# Fitting a nanobody to a YdhG-like protein

The surface this nanobody covers spans strands, helices and loops of a YdhG-like domain-containing protein from Pseudooceanicola, mixing aromatic and sulfur-containing side chains with polar and positively charged ones.

Target sequence: MRSEATHIDDYLAELSAEQRDIVASLRHLVHAHLPQGWDETMNWGMISYDIPLEKSGKTYNGKPLMFAAIGAQKHHVGLYLCGLYCKADRKAAFEAAYTASGRKLDMGKSCLRIRHKDQIDPDSIAQALSAVTVEEFIEASRR

Starting nanobody: EVQLVESGGGLVQAGGSLRLSCVASGITGEMLFNAWYRQPPGNERDWVATIFDGFTQYADSVKGRFTVSRDNAKNTLYLQMNSLEPEDTATYYCWDNDDEIWGQGTLVTVSS

A model of the two together, with the target as the first chain:
């Protein structure tokens, strides 16, 4: 289900109180730990952390690359940790660290799924968010 | 409203190739996160491949033989399957993460 919101405040107004609280927590982590070089905007029906075209150059679809995203779904909030998809060892390390934290890991092929706020492991997410720089991510996208 | 329709399945000899298609209708904008899964007879649905933003990932069992791609102008997801083995026999499903929907499936049978 894709939101048509073009402003983040409108998107947040669509969410339940529980979803909004999870989204706020994840936004805080992204702002604190995702390496600089992105703009926070609405894209793909989600809060998207996009690398401007002036920094990346041309992309596969002519639009800014998504470096991370937060999207509320029917049964969970998804955190898209796009840097992990560039480096398989980083994704495995993230999954191991999350499991070691004692919190439930619900990692799909596309995103980390958060159903309740107590499932958030801030330390593992912080490490995943900082796993690659914007420059490393851009280079990986040029394959 | 959003619908996914797979096609291209059939009977093929081991070592052969097939190209599966998944056409999406009723979506707004472009597809971003899509995947192929397969369900062998009597088994659970297994992940095969993902295409996300421009990156692809594959299950170890199909890496090097299968290629996922997407034509955003046609809202169509593809799975090119080469060097098919009898173990690839399954019903193949496409998945759209944005709308959390499955297609109806297309059967692939690989004979020895």
């Amino acid at each position: 289900m894709r939101s048509e919101a073009t402003h983040i405040d409108d998107y947040l107004a669509e969410l339940s109180a529980e979803q909004r609280d999870i989204v706020a927590s994840l936004r805080h982590l992204v702002h604190a730990h995702l390496p600089q070089g992105w703009d926070e905007t609405m894209n793909w029906g989600m809060i998207s952390y996009d690398i401007p075209l002036e920094k990346s150059g041309k992309t596969y679809n002519g639009k800014p690359l998504m470096f991370a995203a937060i999207g509320a779904q029917k049964h969970h909030v998804g955190l898209y940790l796009c840097g992990l998809y560039c480096k398989a060892d980083r994704k495995a390390a993230f999954e191991a660290a999350y499991t070691a934290s004692g919190r439930k890991l619900d990692m799909g092929k596309s995103c980390l799924r958060i159903r309740h706020k107590d499932q958030i492991d801030p330390d593992s997410i912080a490490q995943a968010l900082s796993a690659v720089t914007v420059e490393e991510f851009i280079e990986a996208s040029r394959r | 409203e959003v619908q996914l329709v797979e096609s291209g399945g059939g009977l093929v000899q081991a070592g052969g190739s097939l190209r599966l298609s998944c056409v999406a209708s009723g979506i707004t904008g472009e597809m971003l996160f899509n995947a192929w899964y397969r369900q062998p007879p009597g088994n659970e649905r297994d992940w095969v491949a993902t295409i996300f933003d421009g990156f692809t990932q594959y299950a170890d069992s199909v890496k090097g033989r299968f290629t996922v791609s997407r034509d955003n102008a046609k809202n169509t997801l593809y799975l090119q399957m080469n060097s098919l083995e009898p173990e690839d026999t399954a019903t193949y499903y496409c998945w759209d993460n944005d709308d959390e929907i499955w297609g109806q499936g297309t059967l692939v049978t690989v004979s020895s």

All structures and binding outcomes here are predicted from models of the two proteins together, not measured. Residues are numbered sequentially along each chain rather than by an antibody scheme. Each design mutates the incumbent, the best binder so far, and its mutations carry forward only if it takes that place.

## E30D+L32K

Problem: In the binder's first recognition loop, CDR1, E30 makes a backbone hydrogen bond to target R2 and rests on W44, while L32 touches target W44 and M66. Is the binder predicted to become less sticky with E30D+L32K?

Solution: Yes, less sticky, and no reliable pose emerges. A charged lysine probably suits that nonpolar patch poorly, though shortening residue 30 may also matter.

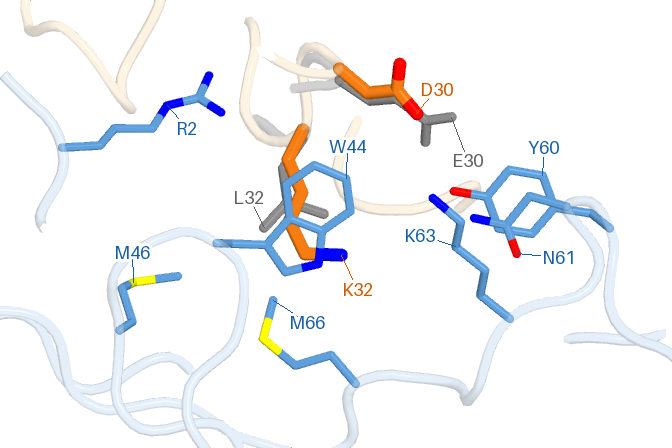
E30D+L32K near target R2, W44 and M66, with old side chains gray, new ones orange and target residues blue. Each close-up shows one of several predicted models, with close polar atoms joined by dashes; the text follows the consensus of the predictions, so the two can differ.

## I27R

Problem: Binder I27, in CDR1, has no lasting contact with the target. What is the expected affinity change for I27R?

Solution: An increase, making this design the incumbent. Binder E30 gains a hydrogen bond to target N61. R27 itself sits near target R2, where like charges should repel, so its own contacts do not explain the gain.

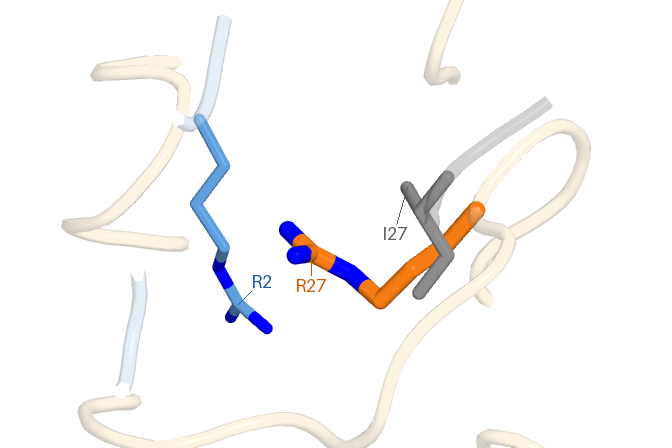
I27R beside target R2.

## L32F+F33S

Problem: In CDR1, L32 lies against target W44 and M66, and F33 against target S110. In the model, does L32F+F33S tighten or loosen the complex?

Solution: It tightens it greatly, and both mutations are kept. The pose shifts, with F32 reaching target W44, M46, M66 and Y80, and S33 hydrogen-bonding to target Y80 and S110. Binder Q57 gains a bond to the target's K109 backbone, though bonds to target N61 and M66 are lost. The ring plausibly fills the nonpolar patch while serine fits the polar spot beside it, but their contributions cannot be separated.

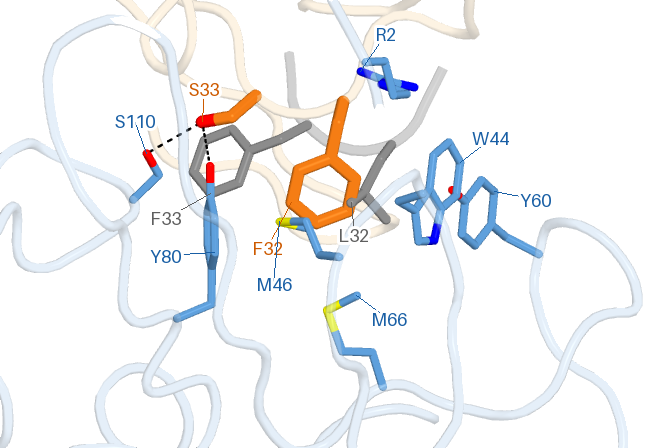
L32F+F33S among target W44, M46, M66, Y80 and S110.

## R27W+D53I

Problem: Binder R27 is near target R2, and D53, in CDR2, leans on and hydrogen-bonds to target Y60. Would R27W+D53I be a step backward in predicted binding?

Solution: Yes, a large one. W27 rests on target R2 and I53 on target Y60 and M66, but the bonds to Y60 disappear and binder S33 loses target Y80. The added nonpolar contact apparently fails to repay these losses.

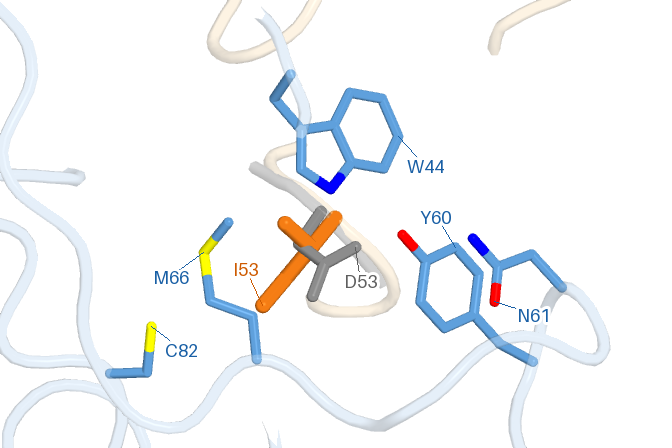
D53I with target Y60, N61 and M66.

## T50D

Problem: Binder T50, in CDR2, sits against target K109. What does T50D do to predicted affinity?

Solution: It lowers it sharply. D50 still touches K109 but forms no salt bridge. Binder S33 loses target Y80, and binder D53 trades a hydrogen bond to target Y60 for one to the M66 backbone. Perhaps the carboxylate sheds water without gaining a well-placed partner.

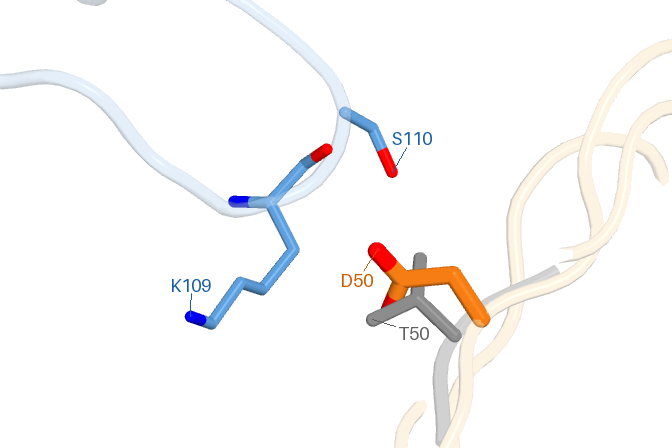
T50D beside target K109 and S110.

## F55L+E100Q

Problem: F55, in CDR2, touches target C82 and F137. E100, in CDR3, contacts target H75, hydrogen-bonds to H76 and forms a salt bridge with R115. Does F55L+E100Q make the modelled binder less sticky?

Solution: Yes, much less. It adopts another pose, with L55 on target W44, M46 and Y80, and Q100 on target R143. Losing a ring and a charge may remove two anchors at once.

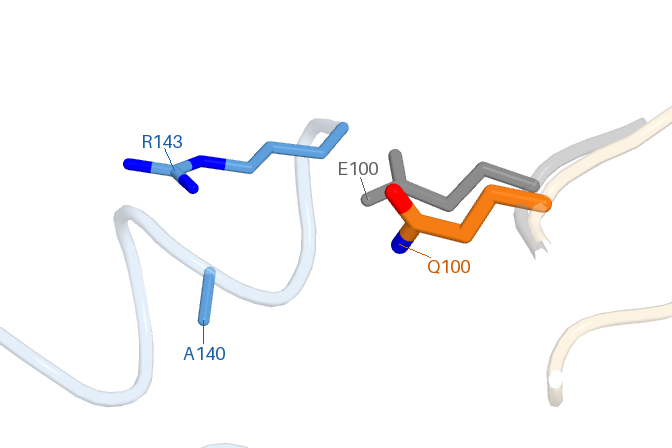
E100Q with target A140 and R143.

## R27E+E100K

Problem: Binder R27 neighbours target R2, while E100 engages target H75, H76 and R115. What affinity change is expected for the double charge reversal R27E+E100K?

Solution: A decrease. In a different pose, E27 finds no stable partner and K100 only grazes target R143. Lysine is probably repelled by target R115, and no pairing of E27 with target R2 appears in compensation.

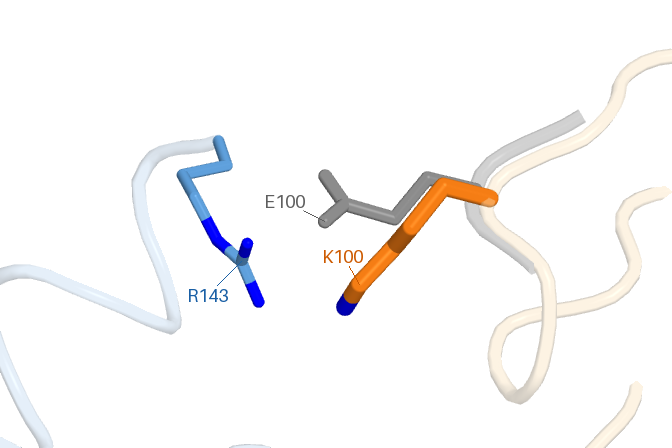
E100K with target R143.

## F52Y

Problem: Binder F52, in CDR2, nestles against target Y80, Y85 and S110. Does F52Y tighten or loosen the computed complex?

Solution: It tightens it, and Y52 joins the incumbent. The ring keeps target Y80 and S110 but leaves Y85. Binder N97 gains a hydrogen bond to target Y80 and drops one to S110, while binder S33 loses its bond to Y80. The new hydroxyl shows no bond of its own, so the benefit may be indirect.

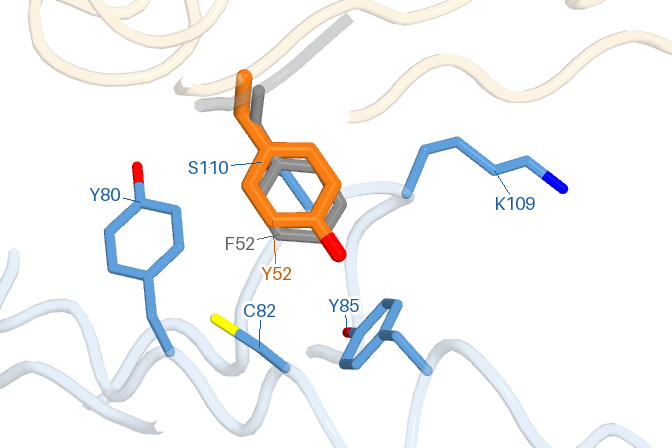
F52Y among target Y80, Y85 and S110.

## F32I+D98N

Problem: Binder F32 covers target W44, M46, M66 and Y80. D98, in CDR3, forms a salt bridge with target R2, touches Q73 and hydrogen-bonds to Y80. Would F32I+D98N set predicted binding back?

Solution: Yes, a long way, leaving no dependable pose. Isoleucine lacks the broad ring and asparagine lacks the charge, and either loss could be responsible.

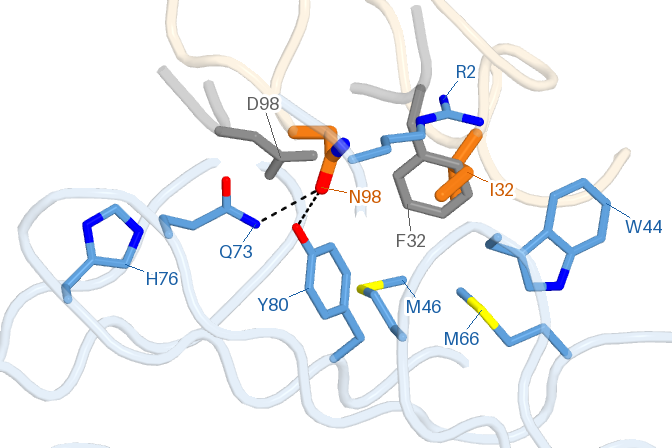
F32I+D98N near target R2, W44, M46, M66, Q73 and Y80.

## R27K+T50I

Problem: Binder R27 lies near target R2, and T50 touches target K109. What does R27K+T50I do to computed affinity?

Solution: It lowers it steeply, and the binder's placement becomes uncertain. Both replacements tried for T50 remove its hydroxyl, suggesting that threonine fits this spot particularly well, although R27K may share the blame here.

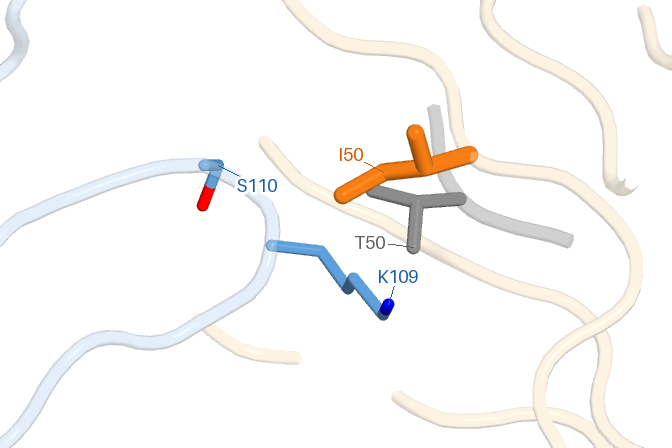
T50I beside target K109 and S110.

## F55D

Problem: In the incumbent, F55 lies against target L65, C82 and F137. Is the binder expected to be less sticky with F55D?

Solution: Yes, far less, with no convincing pose. These target residues form a nonpolar patch, probably a costly place for a short, charged side chain that prefers water.

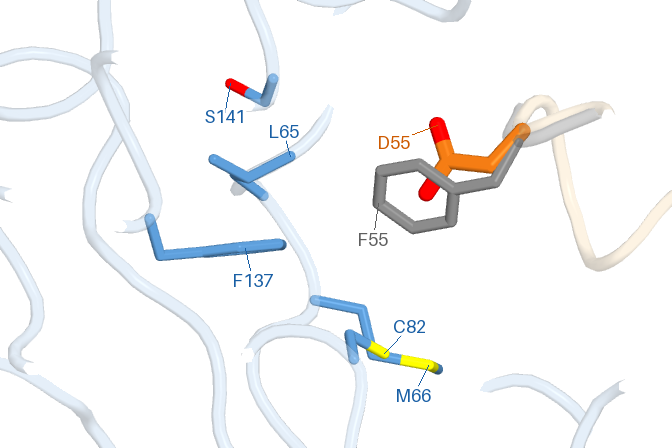
F55D with target L65, C82 and F137.

## G54N+Q57R

Problem: In CDR2, G54 just brushes target Y60, and Q57 hydrogen-bonds to the target's K109 backbone. What is the expected affinity change for G54N+Q57R?

Solution: None to speak of, so the incumbent stays. N54 bonds to target N61, but R57 only skims target Y85 and K109. Binder D53 trades contacts with target Y60 for M66, and binder D98 loses its salt bridge to target R2. Gains and losses seem to cancel.

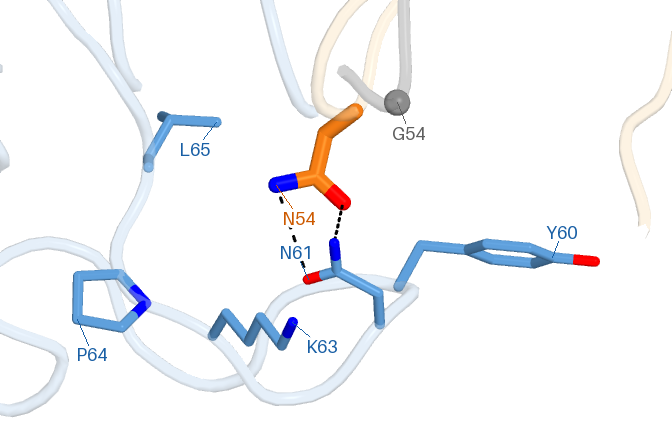
G54N near target Y60 and N61.

## F55L

Problem: Binder F55 contacts target L65, C82 and F137. In the model, does F55L alone tighten or loosen the complex?

Solution: It loosens it greatly, and no trustworthy pose remains. Leucine is nonpolar too, so this patch seems to need the size or flatness of a ring. This mutation could also account for the earlier F55L+E100Q result, leaving the cost of E100Q unknown.

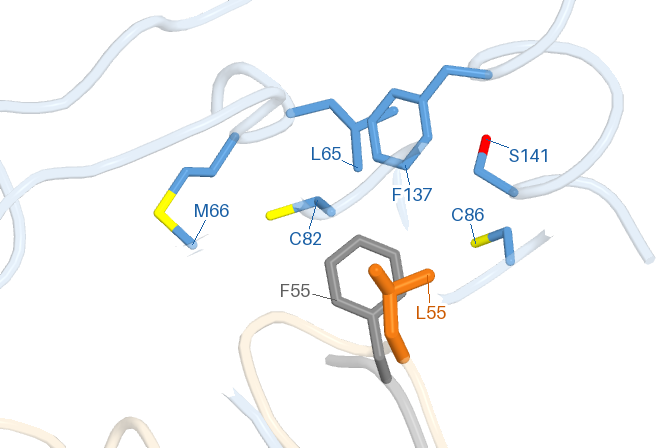
F55L among target L65, C82, C86 and F137.

## F32I+G54V

Problem: Binder F32 sits on target W44, M46, M66 and Y80, while G54 hardly reaches target Y60. Would F32I+G54V be a step backward in modelled binding?

Solution: Yes, a big one, with no settled pose. F32I has now fared badly with two different partners, which casts suspicion on the lost ring. Valine could also strain a loop shape that glycine allows.

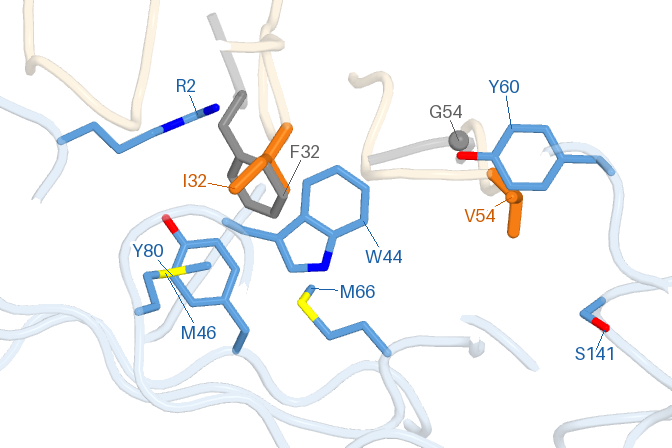
F32I+G54V with target W44, M46, Y60, M66 and Y80.

## F32L+G54F

Problem: Binder F32 spans the same patch around target W44, and G54 grazes target Y60. What does F32L+G54F do to predicted affinity?

Solution: It lowers it greatly, and the model cannot place the binder reliably. Leucine covers less of this patch in the starting nanobody, yet supports a pose there, so the added bulk at binder position 54 may contribute.

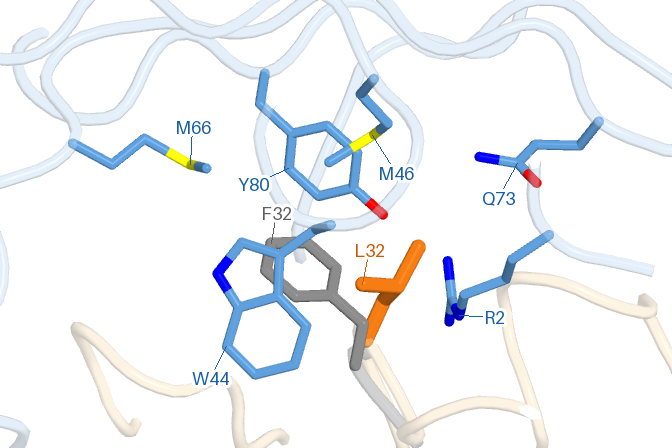
F32L with target W44, M46, M66 and Y80.

## D98E

Problem: Binder D98 pairs with target R2, touches Q73 and hydrogen-bonds to Y80. Does D98E leave the binder less sticky in the model?

Solution: Yes, much less. E98 keeps the bond to target Y80 but loses R2 and Q73. Binder F32 slips off target M46, and binder S33 and Y52 off target Y80, although binder E30 gains a salt bridge to target K63. Since the charge is unchanged, the extra length probably disturbs the fit.

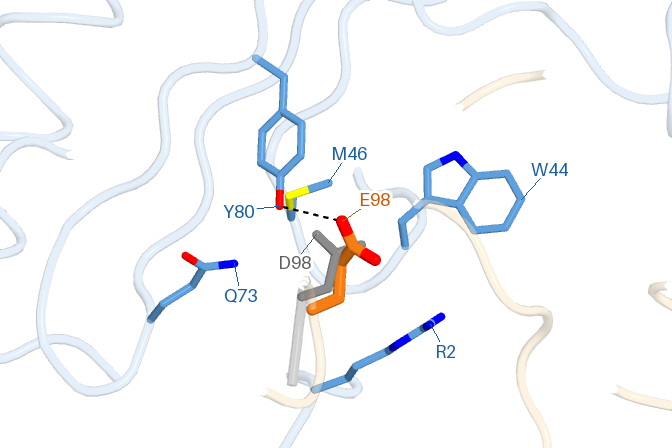
D98E near target R2, Q73 and Y80.

## S33R

Problem: Binder S33 touches target Y80 and hydrogen-bonds to S110. What affinity change is expected for S33R?

Solution: A large decrease. The binder takes a different pose, in which R33 merely brushes target Y60. Phenylalanine occupies this position at the start, so size alone may not be the trouble. Arginine's length and charge could both suit the site poorly.

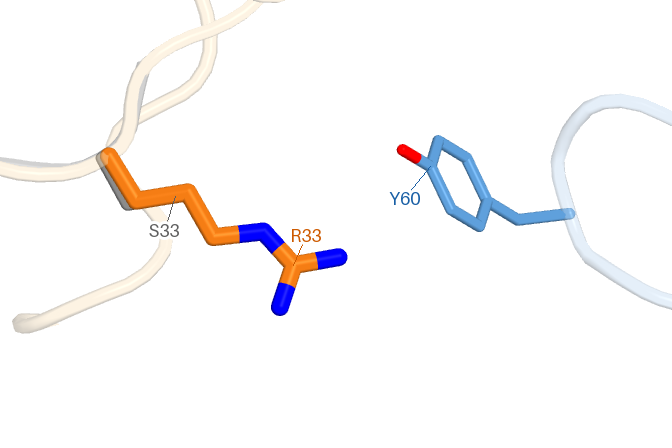
S33R with target Y60.

## F55Y+N97E

Problem: Binder F55 rests on target L65, C82 and F137, and N97, in CDR3, hydrogen-bonds to target Y80 and R113. Does F55Y+N97E tighten or loosen the modelled complex?

Solution: It tightens it, and both mutations are kept. Y55 retains the ring's contacts and adds a hydrogen bond to the target's M66 backbone. E97 touches target C111 and forms a salt bridge with R113, while binder D98 loses its bond to target Y80. Both new interactions plausibly help, but neither mutation is tested alone.

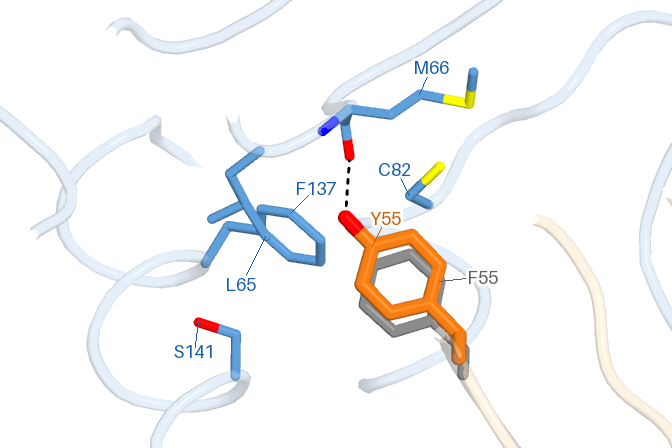
F55Y among target L65, M66, C82 and F137.

## What this target wants

The best design overall carries I27R+L32F+F33S+F52Y+F55Y+N97E. It is predicted to bind far better than the starting nanobody, and its interface is modelled with confidence.

Final nanobody: EVQLVESGGGLVQAGGSLRLSCVASGRTGEMFSNAWYRQPPGNERDWVATIYDGYTQYADSVKGRFTVSRDNAKNTLYLQMNSLEPEDTATYYCWDEDDEIWGQGTLVTVSS

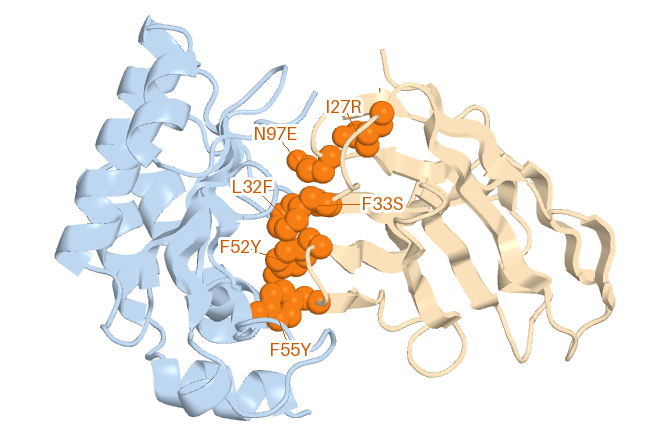
The whole final complex, with the target pale blue, the binder pale orange and side chains that differ from the start as orange spheres.

The predictions favor aromatic rings at three binder positions: F32 on target W44, M46, M66 and Y80; Y52 on target Y80 and S110; and Y55 on target L65, C82 and F137. Single mutations support tyrosine at 52 and a ring at 55, whereas the case for F32 rests on paired changes. Nearby they favor small hydroxyl-bearing residues, with S33 bonding to target S110 and T50 against target K109.

They also favor an acidic CDR3 that meets the target's arginines: binder E97, D98 and E100 pair with target R113, R2 and R115 respectively. Arginine at binder position 27 helps too, for reasons the contacts leave unclear.

The models argue against leucine or aspartate at 55, aspartate at 50, arginine at 33 and a longer acid at 98. Less certainly, because these mutations come in pairs, they discourage replacing the ring at 32, removing the acids at 53 or 100, and placing a bulky nonpolar side chain at 54.